Scientist: The target is a GCN5-related N-acetyltransferase from Gammaproteobacteria: MNNNRIETERLVLRPFQESDVDDYLEYALDPEVMKYIRPIGDPKAAKEMFLRHAGEWDGEEGKWMGAAVVVKDSGKMIGDVGFRYKSKQHQQIEIGYKFNRHFQGHGYGSEALITLVKLIVRDWPFHKLVAYCEPRNIASWKLMEKIGMQREGYFQENFNFDGRWQNEVAYGVLKRNLKL

The starting minibinder is: MYPKMSRKELLELAKSRFAITAEDLGVDEDEEDTDESADEVRDKIILYYGLFSYGSRKYYALLAEIKKAQ

Co-folded model of the target and the binder:
Amino acid sequence: MNNNRIETERLVLRPFQESDVDDYLEYALDPEVMKYIRPIGDPKAAKEMFLRHAGEWDGEEGKWMGAAVVVKDSGKMIGDVGFRYKSKQHQQIEIGYKFNRHFQGHGYGSEALITLVKLIVRDWPFHKLVAYCEPRNIASWKLMEKIGMQREGYFQENFNFDGRWQNEVAYGVLKRNLKL
Amino acid sequence: MYPKMSRKELLELAKSRFAITAEDLGVDEDEEDTDESADEVRDKIILYYGLFSYGSRKYYALLAEIKKAQ
């Protein structure tokens, strides 16, 4: 458990727990939070899937390893952050995150993501971190920049989302250039 | 256009392309392979990945693979 847990002054990053389900669904079923990610699914099915999800971190290439972002003072889960090996051969880890919109504007996003990166550096071998988002999602790529990532690409009409062609930006940072 | 995927083919796609196992989905690999049981697995793959992945590109890549199989 210590491998999957890390604390900051205000936050705990830890594995998902069954008791997190209501806090998780608050933002996972929020259309504004999921705007650039996916359509909202059935709440009952989402609850059942969350309660079954063990979230084991085995490092299998392509598998997302997620952590709950929890405010220490209240015990409330306010988001989740995750990583996966995009390529084990090339030692590339992709990172991602989702946050409850009612907890934005407090610096929690950068605090949580820096903490995830510290956990990755501590326990998970890699050469480069990468992240992607929709360029209109300004808050998302500004957060990538705030933690020291740099834009490496802008991909015009790179995929179709809900019947519309979407642009994508790519960010990266080498392990040796991280300032933690 | 590809033929509609069987339950077994959907589970193989989920594992090989998206690192999603039958255990992750809470389904029995040995269940009878019918159109109904394949539809159940398809819906669970979409739900699971939507909940426990990040960003939209991979999610819509999954949908594209699933739609080719319809």

What is the site like?

Colleague: The target offers a helical face with A46, M49, F50 and H53, strands carrying D80, G82 and G96, and a flank with F159, F161 and E168. Loop residues R38, I40 and W64 also line the site. All structures and outcomes here are computed predictions, untested by experiment.

Scientist: What do the binder mutations Y49V and G50Q do?

Colleague: The candidate scores level with the parent, which stays. V49 gives up a faint contact with target W64, while Q50 meets target I40 and hydrogen-bonds to the backbone of R38 and P39. Binder Y48 loses its bond to target H53, so gains and losses may cancel.

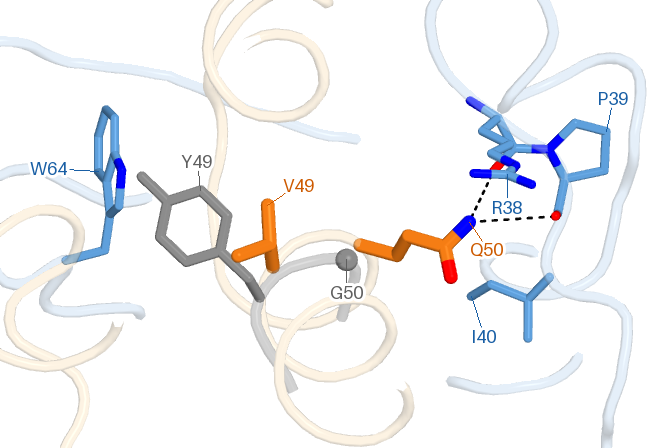
G50Q and Y49V near target R38, P39, I40 and W64, with old side chains gray, new ones orange and target residues blue. The close-ups each come from a single predicted structure, whose polar contacts are dashed; the text follows the consensus of the predictions, so the two can differ.

Scientist: And L25M, K44L, R57K and K58R?

Colleague: They score far below the parent, and the binder cannot be placed reliably. R57 had a salt bridge to target E168 and lay against F159. Lysine keeps the charge without the flat guanidinium group, but any of these mutations could be responsible.

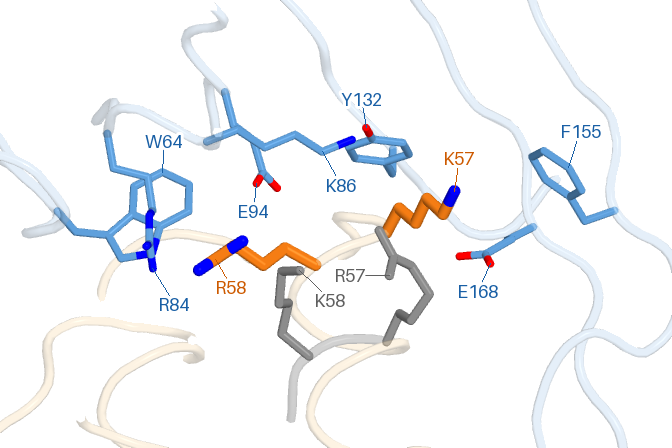
K58R and R57K near target R84, E94 and E168.

Scientist: What about F52Y with Y54Q?

Colleague: That pair lands far below, with no dependable binding geometry. F52 sat among target F16, M49, F50 and H53, a largely nonpolar setting that may resist a hydroxyl. Y54 lay across target G82 and G96 and hydrogen-bonded to D80 and the V81 backbone. Glycines leave room for a flat ring, which glutamine lacks.

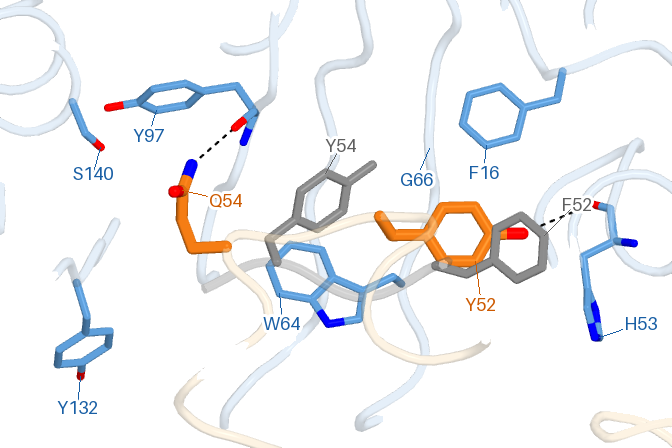
Y54Q and F52Y with target F16, H53, W64 and Y97.

Scientist: How do G50F and Y60R fare?

Colleague: Far below the parent, with the placement uncertain. G50 bonded through its backbone to target R38, where a bulky ring might crowd. Y60 rested against target F159 and F161, which may prefer an aromatic partner to a charged one.

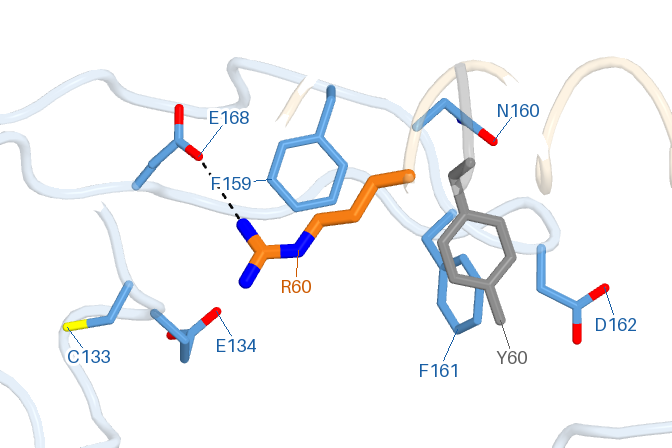
Y60R near target F159, F161 and D162.

Scientist: Suppose we take K15R, G50N, Y54I and Y59K.

Colleague: The candidate scores far below and has no trustworthy docking. Isoleucine cannot reproduce Y54's hydrogen bonds, and Y59K removes a ring from target R38 and P39. K15 had no lasting contact, and the effect of G50N cannot be separated.

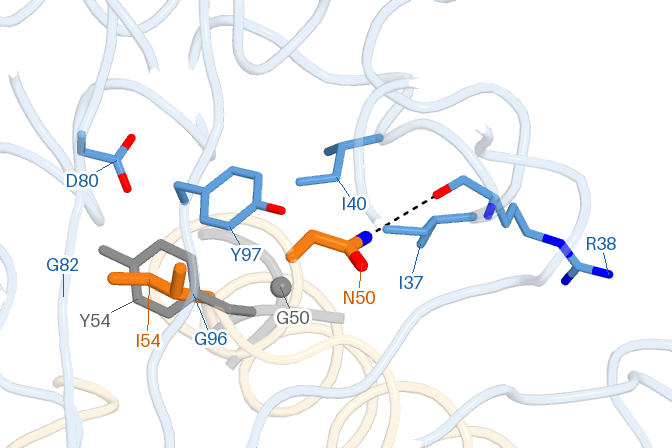
Y54I and G50N near target R38, I40, D80 and G82.

Scientist: What happens with K44M and S53D?

Colleague: They score far below the parent. M44 keeps the contact with target M49, and D53 adds a salt bridge to target R84 and hydrogen bonds to W64 and R38. Binder Y48's bond to target H53 disappears, but the contacts don't explain so large a drop. Burying a carboxylate may cost more than its bonds repay.

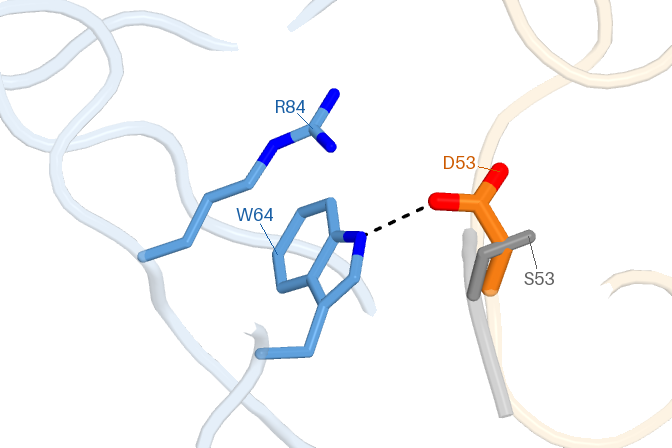
S53D with target W64 and R84.

Scientist: And D39A with S53G?

Colleague: This candidate scores above the parent and replaces it. Position 39 has no stable target contact either way. S53 leaned on target W64, whereas G53 bonds through its backbone to target K98. Binder S56 now hydrogen-bonds to target E168, and binder R57 trades that partner for the backbone of target Y36. Glycine may let the loop settle, though D39A could contribute.

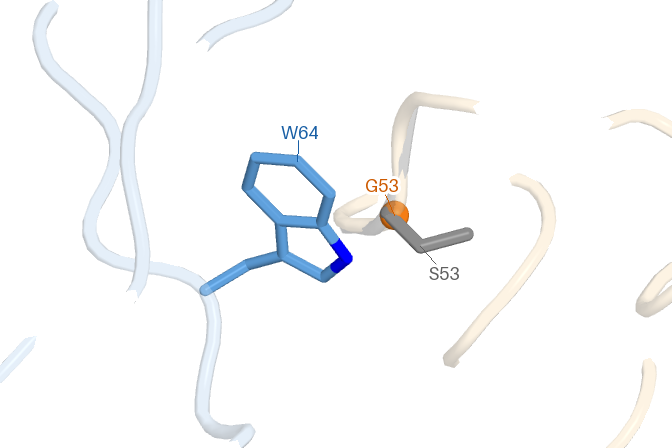
S53G beside target W64.

Scientist: From there, what about G53A and Y54W?

Colleague: The result is far below the new parent, with no clear placement. Alanine may restrict the loop, and tryptophan is larger than tyrosine and lacks the hydroxyl suited to target D80. An aromatic ring alone may not be enough.

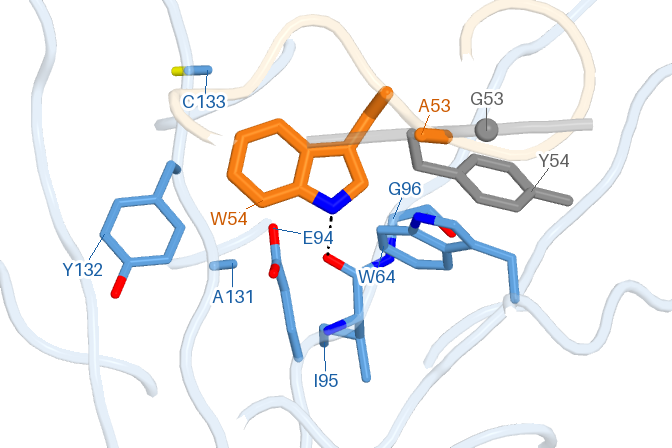
Y54W and G53A near target W64, E94 and G96.

Scientist: How about D24Y, K44R, S56L and R57I?

Colleague: Together they score far below, leaving the complex uncertain. S56 bonded to target E168, and R57 to target Q166 and the Y36 backbone. Leucine and isoleucine side chains cannot hydrogen-bond, a plausible cause, though the other mutations cloud it.

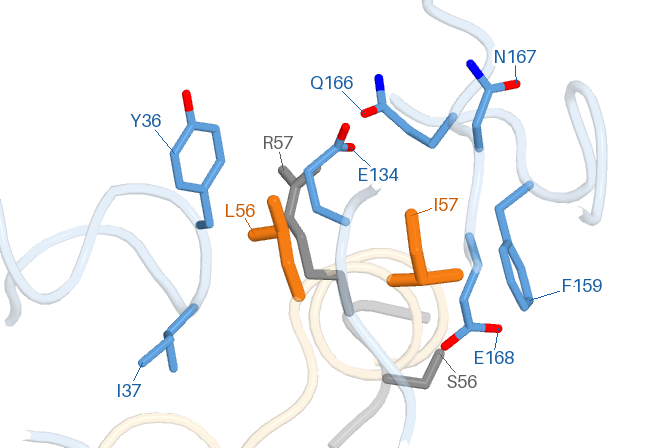
R57I and S56L with target Y36, F159, Q166 and E168.

Scientist: What comes of K8R, L47E, Y48F and K58A?

Colleague: A score far below the parent's. E47 still meets target A45 and A46 but loses M49, bringing charge to a nonpolar patch. F48 keeps its contacts with target M49 and H53, A58 lets go of target F159, and R8 stays off the interface. Binder G53 and S56 also lose their bonds to target K98 and E168, so the cause may be shared.

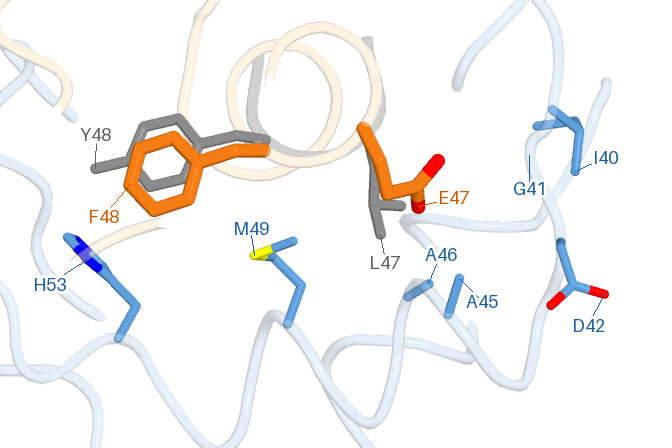
L47E and Y48F against target A45, A46, M49 and H53.

Scientist: And L47I with R57D?

Colleague: Those come out far below. I47 loses target A46. D57 retains target F159 but forfeits arginine's hydrogen bonds and puts a negative charge near target E168, which probably repels it.

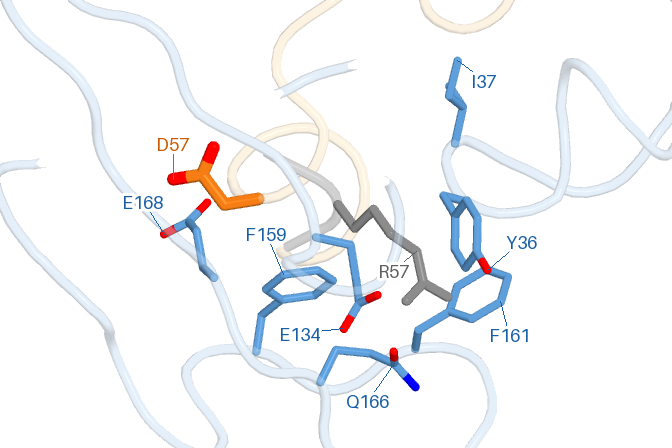
R57D near target Y36, F159, Q166 and E168.

Scientist: Where do K44E, F52L, Y54R and K68Y land?

Colleague: Far below the parent, without a credible arrangement. Both central rings go, and R54 would bring positive charge near target K98. K68's salt bridge to target D162 is also removed, and K44's contact with target M49 may suffer.

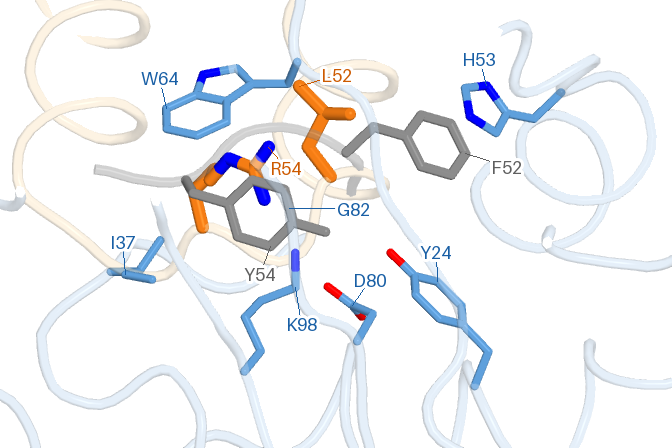
Y54R and F52L, overlaid on the parent's pose, near target H53, W64, D80 and K98.

Scientist: What about R7F, R42I, G50A and A64Y?

Colleague: The candidate scores above the parent and is carried forward. A50 sets a methyl against target I40. Y64 reaches target R38 and F161, which alanine did not, and hydrogen-bonds to R38. F7 and I42 make no lasting target contact, and G53's bond to target K98 is lost. The added contacts plausibly help, but no mutation is isolated.

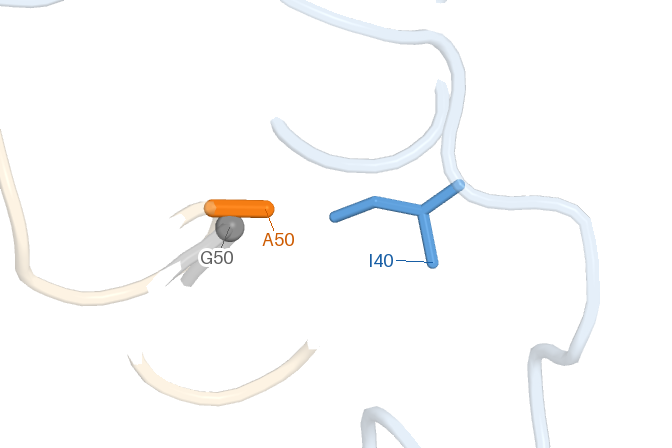
G50A beside target I40.

Scientist: How do K44N and F52L do on that parent?

Colleague: They score far below it, and the binder shifts. N44 leaves target M49. L52 keeps target F16 and gains W64 and a backbone bond to K98, but loses M49, F50 and H53. Leucine may not fill the space the ring occupied.

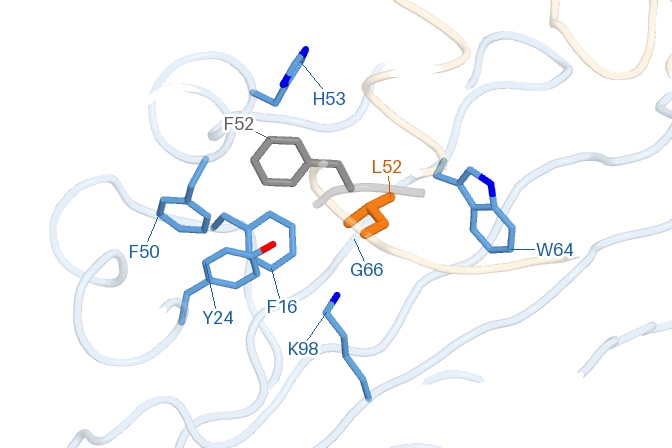
F52L among target F16, F50, H53 and W64.

Scientist: And A19S, Y48L, S56T and A61V?

Colleague: That set falls far below, with no reliable pose. Leucine cannot make Y48's hydrogen bond to target H53. Branching may crowd position 56 at target E168 or position 61 at F159 and F161, while A19S adds polarity beside target G62 and K63.

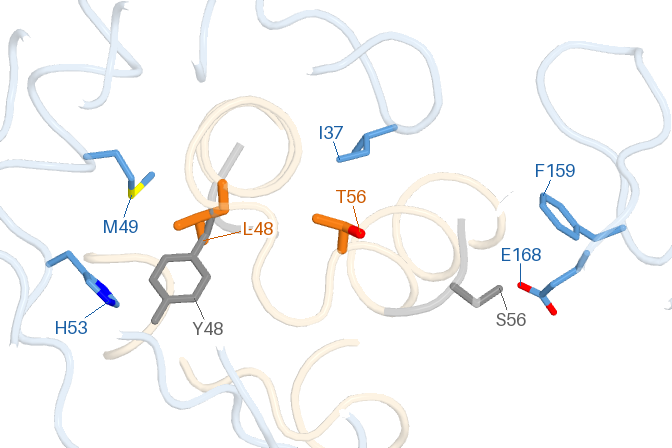
Y48L and S56T, overlaid on the parent's pose, near target M49, H53 and E168.

Scientist: What of G26Q, G55N, S56N and Y60W?

Colleague: The candidate scores far below, and its position is unresolved. Both glycines only grazed the target but may allow tight turns. Asparagine could disturb S56's bond to target E168, and tryptophan may not fit where Y60 lay against target F161 and bonded to R38.

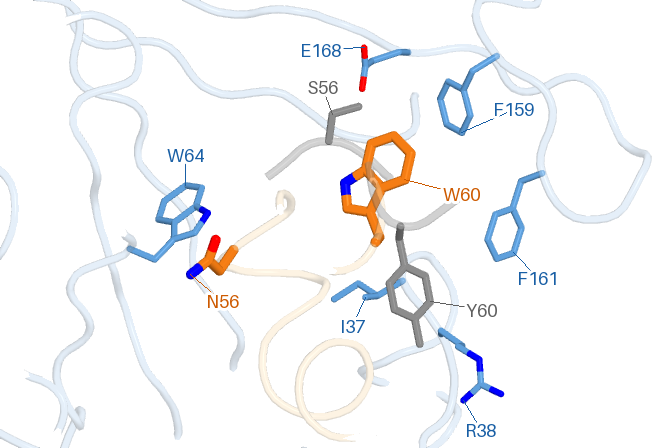
Y60W and S56N, overlaid on the parent's pose, near target R38, F161 and E168.

Scientist: Which design is best overall?

Colleague: The one carrying R7F, D39A, R42I, G50A, S53G and A64Y. It scores far above the start, with a confidently predicted interface: MYPKMSFKELLELAKSRFAITAEDLGVDEDEEDTDESAAEVIDKIILYYALFGYGSRKYYALLYEIKKAQ

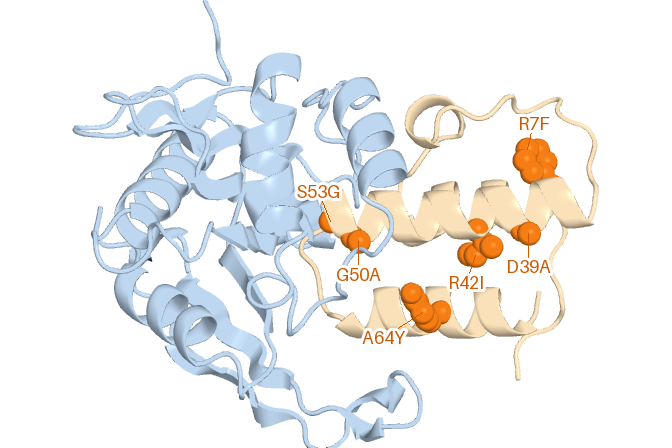
The final complex, with the target pale blue, the binder pale orange and side chains differing from the start as orange spheres.

Scientist: So what does this target want from a binder?

Colleague: The predictions favor a nonpolar face of binder L47, Y48, L51 and F52 around target M49, with Y48 bonding to H53. They favor tyrosine at binder 54, its ring over the target's strand glycines and its hydroxyl able to reach D80. Small residues suit binder 50 and 53, though glutamine at 50 appears tolerated.

Further along, they favor binder S56 at target E168, binder R57 reaching target Y36 and Q166, and binder Y60, A61 and Y64 around target F161, with both tyrosines bonding to R38.

They argue against replacing F52 or Y54, or putting acids at binder 47, 53 or 57. Because the mutations come in groups, each of these preferences remains an inference.